Reshaping a minibinder for a Desulfolutivibrio cofactor biosynthesis protein

A tryptophan, with its broad, flat ring, sits among the loops that form most of the binding site on this target, a dinitrogenase iron-molybdenum cofactor biosynthesis protein from Desulfolutivibrio.

The target sequence is: MNEKTPVAPRPCLVCLACYEDRLASLLETAASLRLYRVADGRAIFAGECLMPGEGLPGLPGALRRAGVNRLVCGGATCRCVEMFLAAGIRMDPWIAGQVDEVLEAVVHDRVAALRAPGICPRRAAGGRGGRGRQ

The starting design is a minibinder of 69 residues: SDNSVNGIVKRIVKYLEDKGIDVLNLRLKYDKKTKTARLIMLLDSGEIIRIKFVGVEEEVDEYEGDDIN

The two are predicted to dock like this:
Amino acid sequence: MNEKTPVAPRPCLVCLACYEDRLASLLETAASLRLYRVADGRAIFAGECLMPGEGLPGLPGALRRAGVNRLVCGGATCRCVEMFLAAGIRMDPWIAGQVDEVLEAVVHDRVAALRAPGICPRRAAGGRGGRGRQ
Amino acid sequence: SDNSVNGIVKRIVKYLEDKGIDVLNLRLKYDKKTKTARLIMLLDSGEIIRIKFVGVEEEVDEYEGDDIN
Repeated sequence: MNEKTPVAPRPCLVCLACYEDRLASLLETAASLRLYRVADGRAIFAGECLMPGEGLPGLPGALRRAGVNRLVCGGATCRCVEMFLAAGIRMDPWIAGQVDEVLEAVVHDRVAALRAPGICPRRAAGGRGGRGRQ
Repeated sequence: SDNSVNGIVKRIVKYLEDKGIDVLNLRLKYDKKTKTARLIMLLDSGEIIRIKFVGVEEEVDEYEGDDIN
């Protein structure tokens, strides 16, 4: 992967799917869809997008009309991720953190560091119904 | 509907958020042969919640979760 010094402006408008001052646990449960203009090492609040009346199926179109290039959110279905990619929107699902943390990660191209931990696979031999772990 | 697996899962997640608990990862899988949906949630405490839904006749919006090490 060619990592270069910034040569041109980053994509202009990023949407964060939020609950209060953090990313919502799931995209579909987000209370607000906040837009930020990201350029030159800064992120500046640029408004909110409303969830369309038809819900998530209408959201890619709404974000495109608003000029949004990127969506950062919590959990999303595989079908949902495909839907946004088909609409030309870069999607970073399964991200958790406070809005300011997430914005800093976006600005510094480190969003992957905020990805949720994995879920343990099913137990193999011996047991039914495991106990919670440390 | 509110009584569907999809509706119940959304309400559980919103309830946890309202209590200040973040659901960091979630897997929801449906087996049509057995009409069973299985939910696994990882909470920000590190706790894992598992719920099995039986007799599921409706469509389930599956979540694969994120299995990053």

All structures and binding outcomes here are computed predictions, not laboratory measurements. Each trial applies swaps to the running best, which at first is the starting design.

Trial 1 makes E62S/Y63Q, and predicted affinity falls sharply against the running best. In a binder loop, Tyr63 rests against target Leu26, Gly75, Ala76, Thr77 and Trp94, while its neighbour Glu62 only grazes target Thr77 and Cys78. The variant cannot be placed reliably on the target. Losing the ring is a plausible cause, but the paired swaps cannot be judged separately.

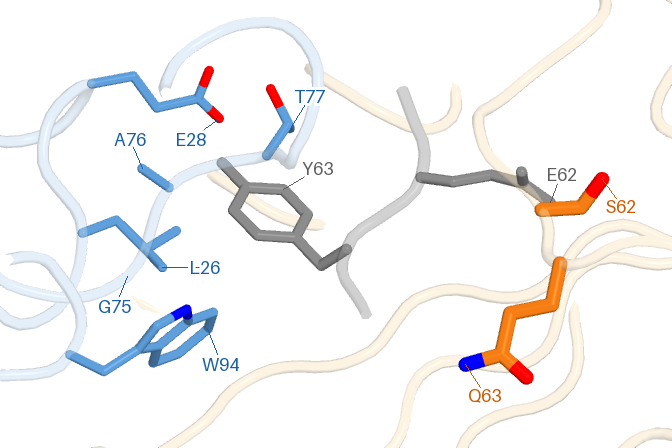
E62S/Y63Q laid onto the earlier pose, with old side chains gray, new ones orange and target residues, including Leu26, Thr77 and Trp94, blue. Each close-up shows one of several predicted models, with close polar atoms joined by dashes; a bond that most other predictions lack is treated as absent in the text.

Trial 2 tests L24K/Y63F, and the takeaway is that modelled binding deteriorates badly. Binder Leu24, on the first strand, lies against target Pro117. Lysine brings a charge to that nonpolar contact, while phenylalanine keeps the ring of binder Tyr63 but drops its hydroxyl. No dependable pose emerges, and either swap could be responsible.

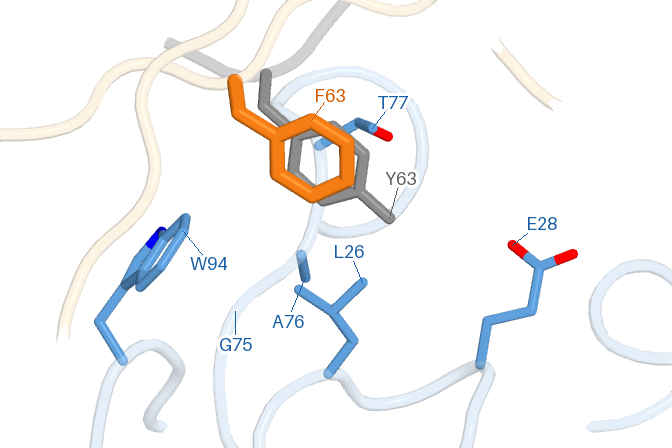
Y63F with target Leu26, Glu28, Thr77 and Trp94.

Trial 3 assesses N25V, whose predicted binding is weaker than that of the running best. Binder Asn25, also on the first strand, touches target Trp94, Ala116 and Ile119 and hydrogen-bonds to the backbone of Pro117. Valine keeps only the Ala116 and Ile119 contacts. The binder shifts, and its Asp66 loses hold of target Trp94 and Arg115, suggesting that the amide helps set the pose.

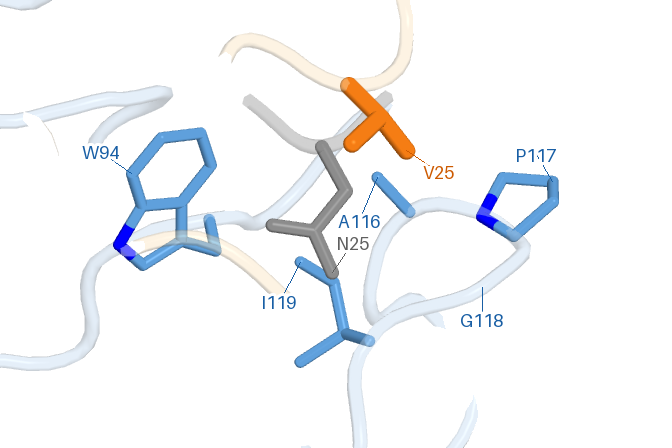
N25V with target Trp94, Ala116, Pro117 and Ile119.

Following Y63K in trial 4, computed affinity drops steeply. A flexible, charged chain replaces the ring that lay against target Leu26 and Trp94, and no reliable pose remains. This swap comes alone, so it shows that binder Tyr63 matters in its own right, probably because a broad ring covers this largely nonpolar patch as lysine cannot.

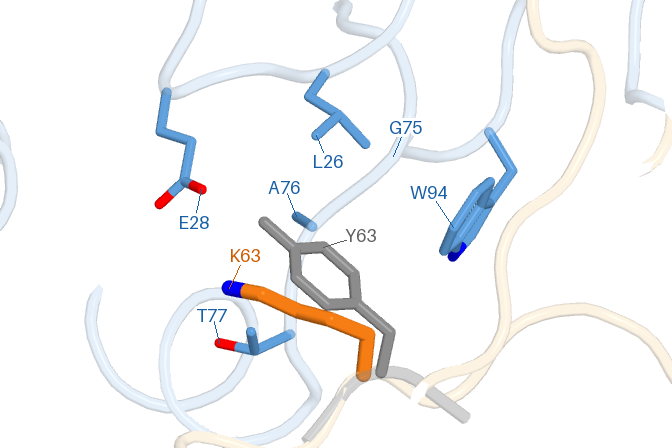
Y63K laid onto the earlier pose, with target Leu26, Glu28 and Trp94.

For N25I in trial 5, the prediction is that binding deteriorates greatly. Like valine, isoleucine has no side-chain group to bond with the backbone of target Pro117, and it is bulkier. The placement is too uncertain to read new contacts, but added hydrophobic surface appears to be a poor substitute for the amide.

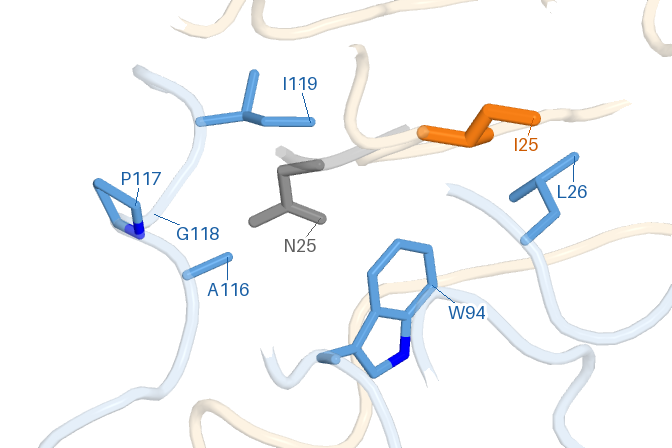
N25I laid onto the earlier pose, with target Trp94, Pro117 and Ile119.

Trial 6 examines D2E/E64V, which is expected to bind more strongly than the running best. Binder position 2 has no lasting target contact before or after. At loop position 64, valine lies against target Cys78 as glutamate did, and a nonpolar side chain may suit that cysteine better. Elsewhere, binder Val13 gains contact with target Thr29, binder Asp61 reaches target Thr77, and binder Glu17 forms a salt bridge with target Arg22. Neither swap can be credited alone, and both are carried forward.

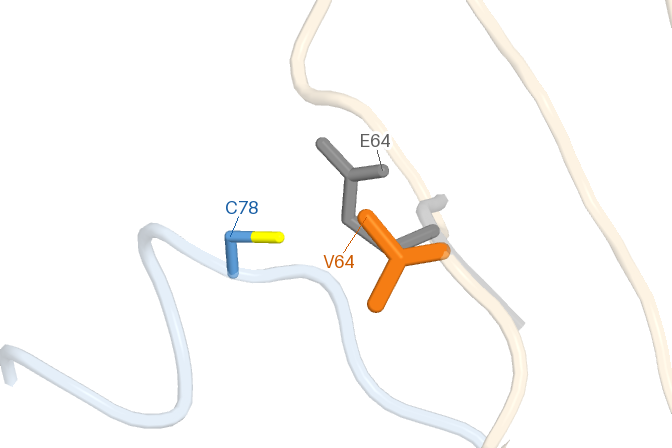
E64V with target Cys78.

With L24M in trial 7, predicted affinity is maintained. Methionine rests on target Pro117 just as leucine does, so this contact seems to accept either nonpolar chain. Binder Asp61 trades its salt bridge with target Arg79 for hydrogen bonds nearby. With no clear gain, the running best keeps Leu24.

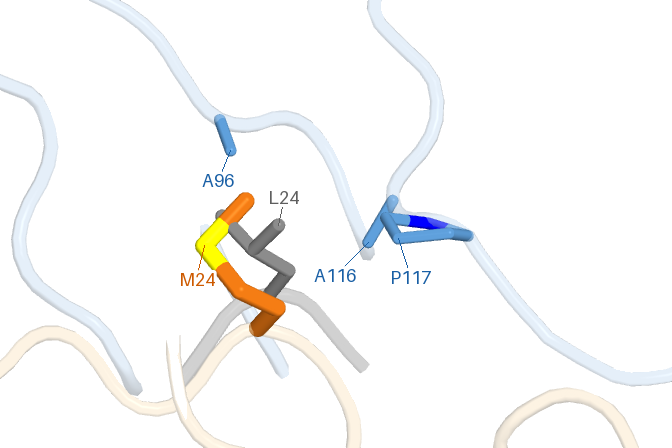
L24M with target Ala96, Ala116 and Pro117.

The takeaway for R50K/Y63A in trial 8 is that modelled binding suffers heavily. Binder Arg50, on the third strand, has no steady partner on the target. Binder Tyr63, in the running best, adds a hydrogen bond with target Glu28 to its packing, and alanine removes both ring and hydroxyl. The variant has no trustworthy pose, which echoes Y63K, although this pair does not isolate the tyrosine.

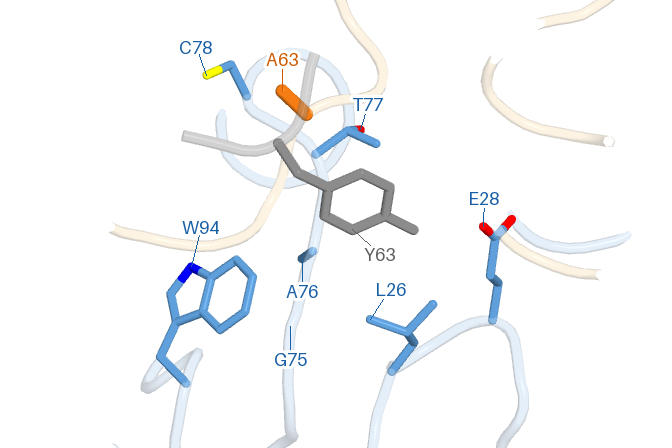
Y63A laid onto the earlier pose, with target Leu26, Glu28 and Trp94.

Trial 9 looks at R50L, whose computed binding is on par with the running best. Neither arginine nor leucine makes lasting contact with the target, which probably explains why removing the charge matters so little. The binder keeps Arg50.

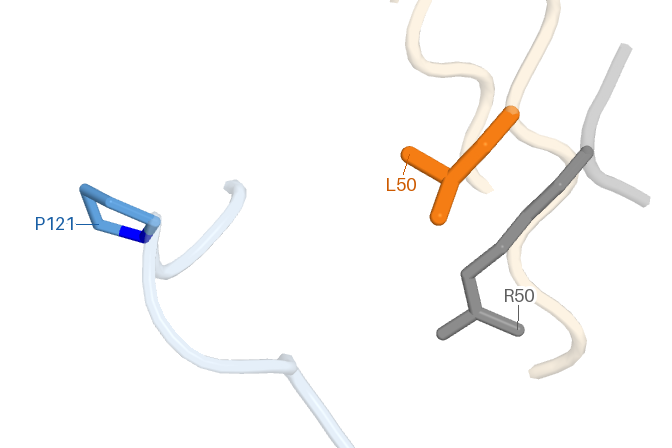
R50L with target Pro121.

After N25L in trial 10, predicted affinity decreases sharply. Leucine still touches target Ile119 but loses Trp94 and the hydrogen bond to the Pro117 backbone. Binder Leu42 also parts from that proline. Valine, isoleucine and leucine all lack the amide, and the larger ones fare worst, so this spot appears to call for a compact hydrogen-bond donor.

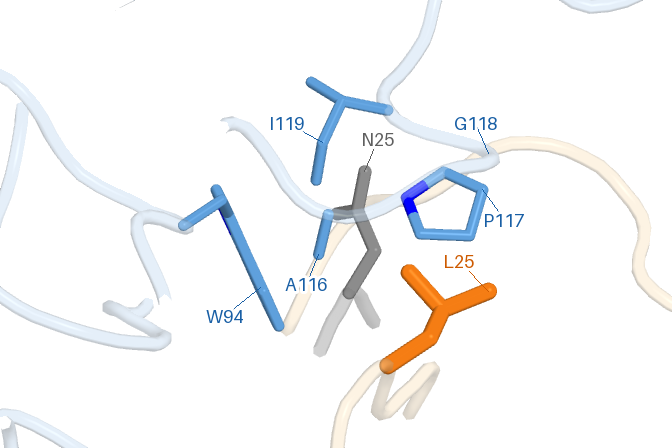
N25L with target Trp94, Pro117 and Ile119.

Trial 11 brings D22V/L26Q, and binding is predicted to deteriorate. Binder Asp22, in the loop after the helix, forms a salt bridge with target Arg22 and a hydrogen bond with target Ser25, whereas valine merely leans on the arginine. On the first strand, binder Leu26 touches Trp94 and Leu26 of the target, and glutamine keeps only the tryptophan. Either the lost polar bonds or the reduced nonpolar packing could account for the decline.

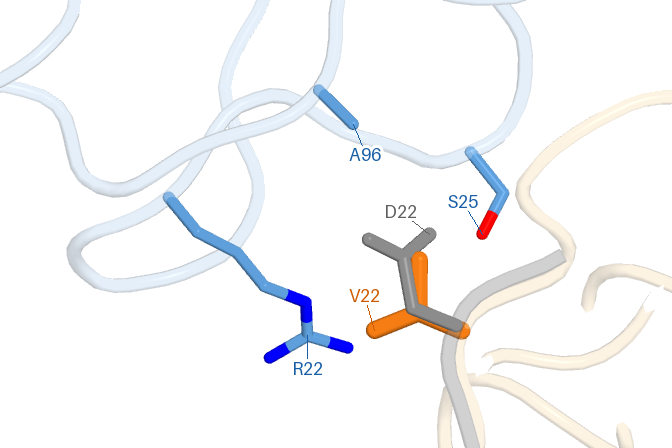
D22V with target Arg22, Ser25 and Ala96.

Trial 12 assesses N6L/I68T, whose modelled binding is far weaker than that of the running best. Binder Asn6, in the helix, only brushes target Thr77, and binder Ile68, near the chain's end, only brushes target Arg115. The variant docks differently, with its Leu6 on target Trp94 and Ala116 and its Thr68 without a steady contact. The new leucine may encourage a competing arrangement, though its effect is not separated from that of the threonine.

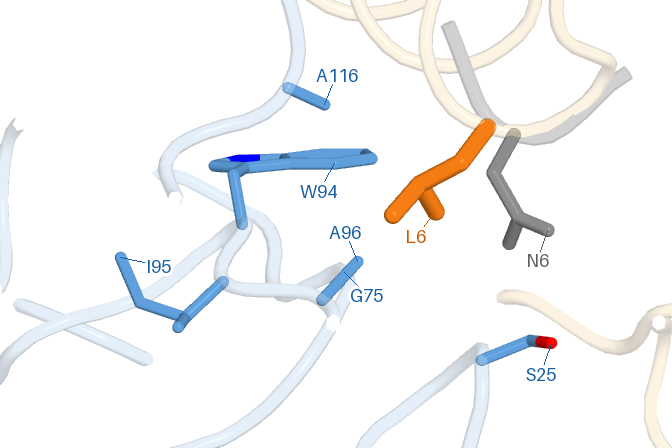
N6L with the old binder laid onto the new pose, showing target Trp94, Ala96 and Ala116.

Following D61Y in trial 13, expected affinity falls a long way. Binder Asp61 sits in a loop against target Thr77 and Arg79, forming a salt bridge with the latter. Tyrosine removes the charge and adds a large ring, and no convincing pose results. L24M loses the same bridge without harm, so the added bulk may matter more than the missing charge.

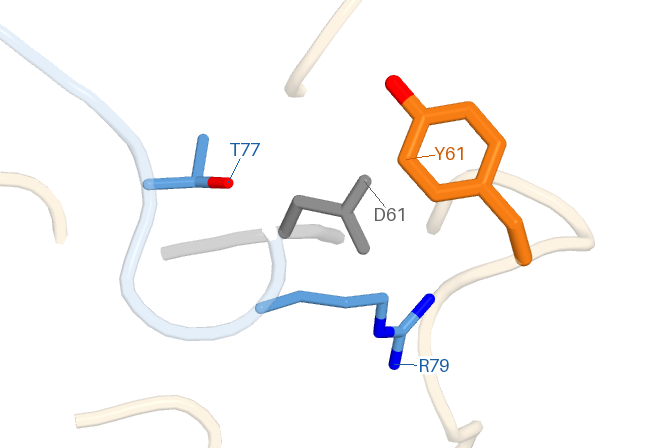
D61Y laid onto the earlier pose, with target Thr77 and Arg79.

For E17Q in trial 14, the takeaway is that predicted binding improves. From the helix, binder Glu17 touches target Tyr19, hydrogen-bonds with Ser25 and Thr29, and pairs with Arg22. Glutamine gives up the salt bridge and the bond to the Ser25 side chain, but keeps the rest and adds contact with target Ala24 and a bond to the Thr29 backbone. An amide can both donate and accept hydrogen bonds, which likely suits this loop's backbone better than a carboxylate does. The swap joins the running best.

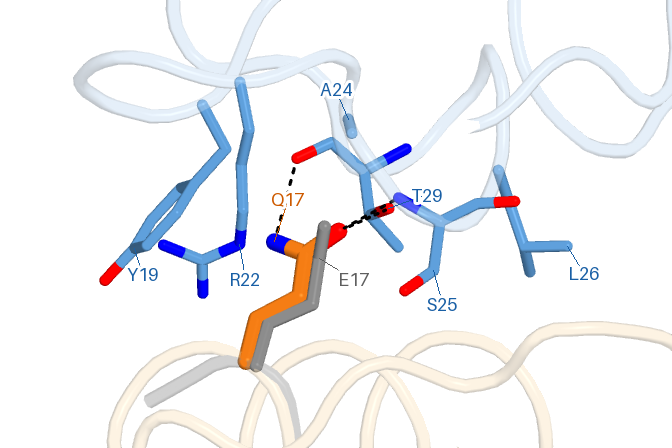
E17Q with target Tyr19, Arg22, Ala24, Ser25 and Thr29.

Trial 15 examines D66P, whose computed binding is stronger than that of the running best. Binder Asp66 touches target Trp94 and forms a salt bridge with target Arg115, while proline nestles against both. Binder Ile68 now reaches target Cys120 and binder Asp61 regains a bridge to target Arg79 lost with E17Q, although binder Asn25 slips off Trp94. Proline restricts the backbone and may steady the loop that carries binder Tyr63. This swap is carried forward.

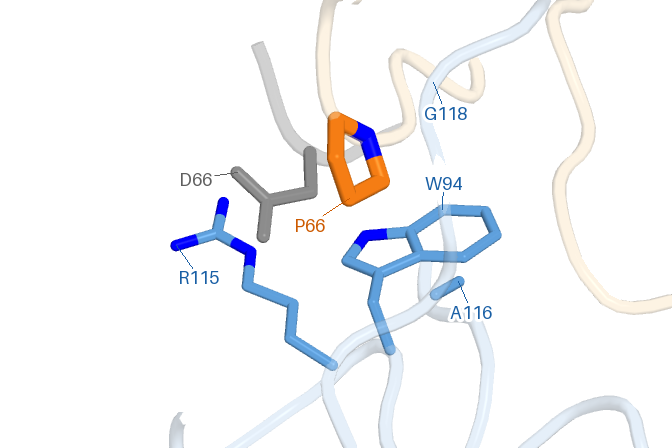
D66P with target Trp94, Arg115, Ala116 and Gly118.

With D18T in trial 16, modelled affinity stays about level. Binder Asp18, in the helix, hydrogen-bonds to target Tyr19, which threonine hardly reaches. That bond apparently adds little, perhaps because water can replace it. The running best retains Asp18.

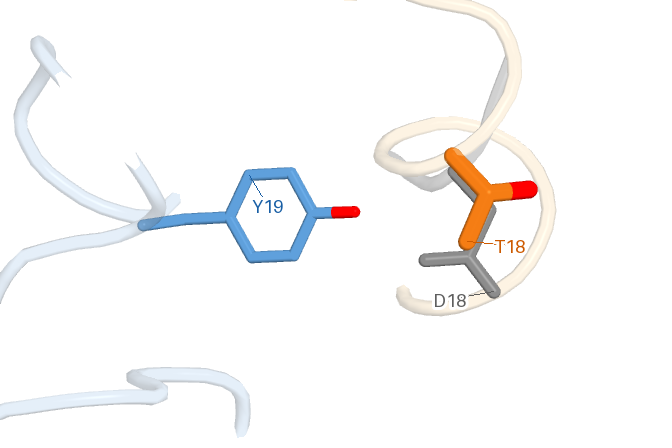
D18T with target Tyr19.

Trial 17 makes I40S, and predicted binding holds steady. On the binder's second strand, both isoleucine and the smaller, polar serine touch target Ile119. The contact seems not to depend on hydrophobic bulk, and the swap is not kept.

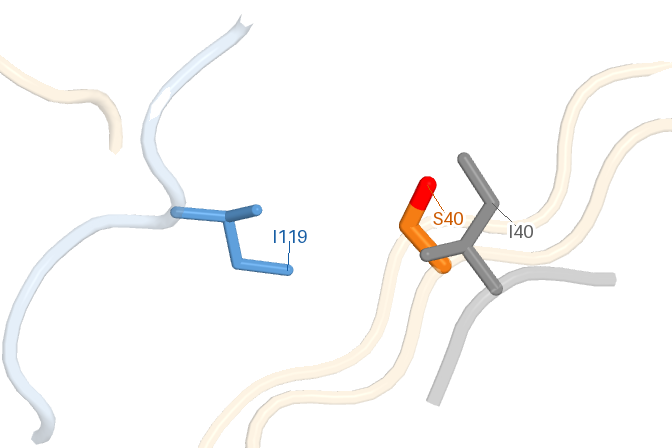
I40S with target Ile119.

Trial 18 assesses V23H/Y63W, which is expected to bind far more weakly than the running best. The backbone of binder Val23, in the loop before the first strand, hydrogen-bonds to target Ser25. Histidine instead lies against target Ala96, Ala116 and Pro117. Tryptophan at binder position 63 keeps most of tyrosine's partners, including the bond to target Glu28, but loses Gly75. Plentiful contacts do not guarantee a good fit, and these do not reveal which swap costs more.

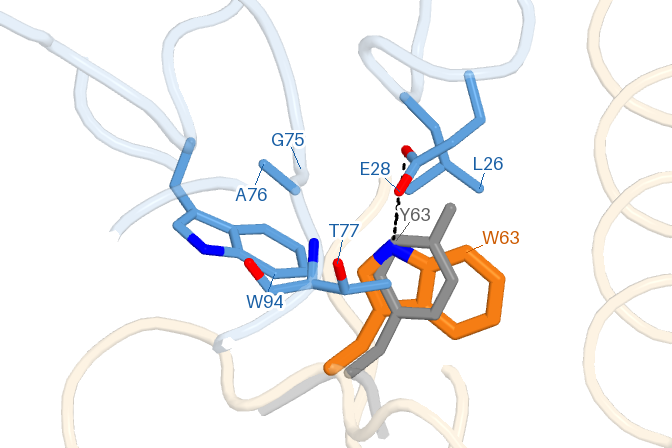
Y63W with target Leu26, Glu28, Gly75 and Trp94.

Following V23H alone in trial 19, predicted affinity decreases. Histidine touches target Ala96, the backbone bond to target Ser25 disappears, and binder Ile68 leaves target Cys120. The larger side chain probably displaces its own backbone. The decline is milder than with V23H/Y63W, suggesting that tryptophan adds a penalty, at least alongside histidine. The binder keeps Val23.

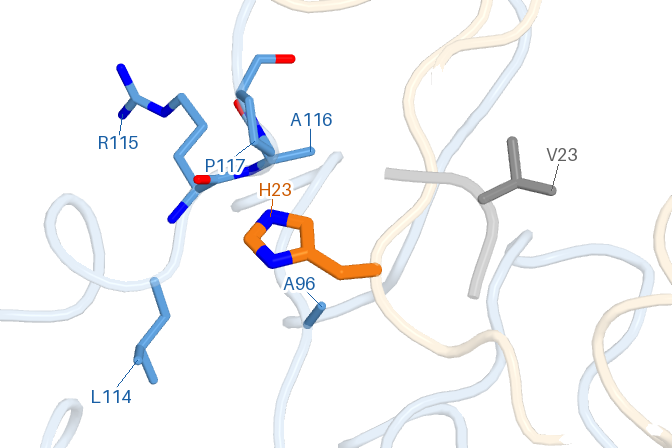
V23H with the old binder laid onto the new pose, showing target Ala96, Ala116 and Pro117.

The best design overall carries D2E/E17Q/E64V/D66P and is predicted to bind far better than the starting design, with a confidently modelled interface.

Its sequence is: SENSVNGIVKRIVKYLQDKGIDVLNLRLKYDKKTKTARLIMLLDSGEIIRIKFVGVEEEVDEYVGPDIN

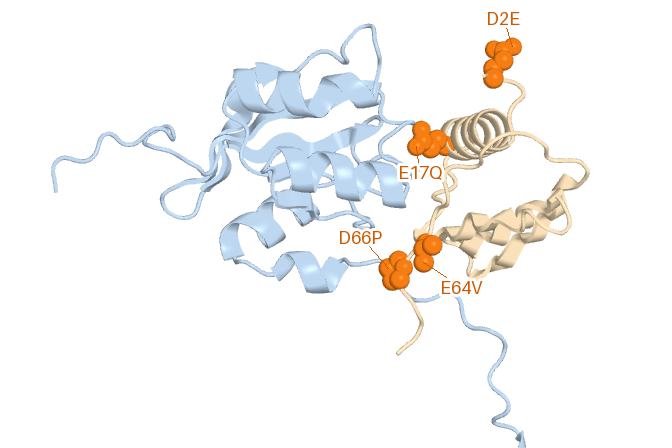
The whole final complex, with the target pale blue, the binder pale orange and the side chains that differ from the start as orange spheres.

For this target, the predictions favor a binder with tyrosine at position 63, covering the patch around target Leu26 and Trp94 and bonding to Glu28. They favor amides where the target offers backbone partners: binder Asn25 for target Pro117, and binder Gln17 for target Ser25 and Thr29. Around the tyrosine, they favor a small acidic residue at binder position 61, facing target Arg79, and proline at 66, against target Trp94 and Arg115. Binder Val23 is worth keeping for its backbone bond, while support for the binder's acidic Asp22 and nonpolar Leu26 and Val64 comes only from paired swaps.

Binder positions 18, 40 and 50 tolerate the single swaps tried, and position 24 accepts methionine. The predictions argue against aliphatic side chains at binder position 25, bulky rings at 23 or 61, and replacing Tyr63, since every variant without it is expected to bind far more weakly.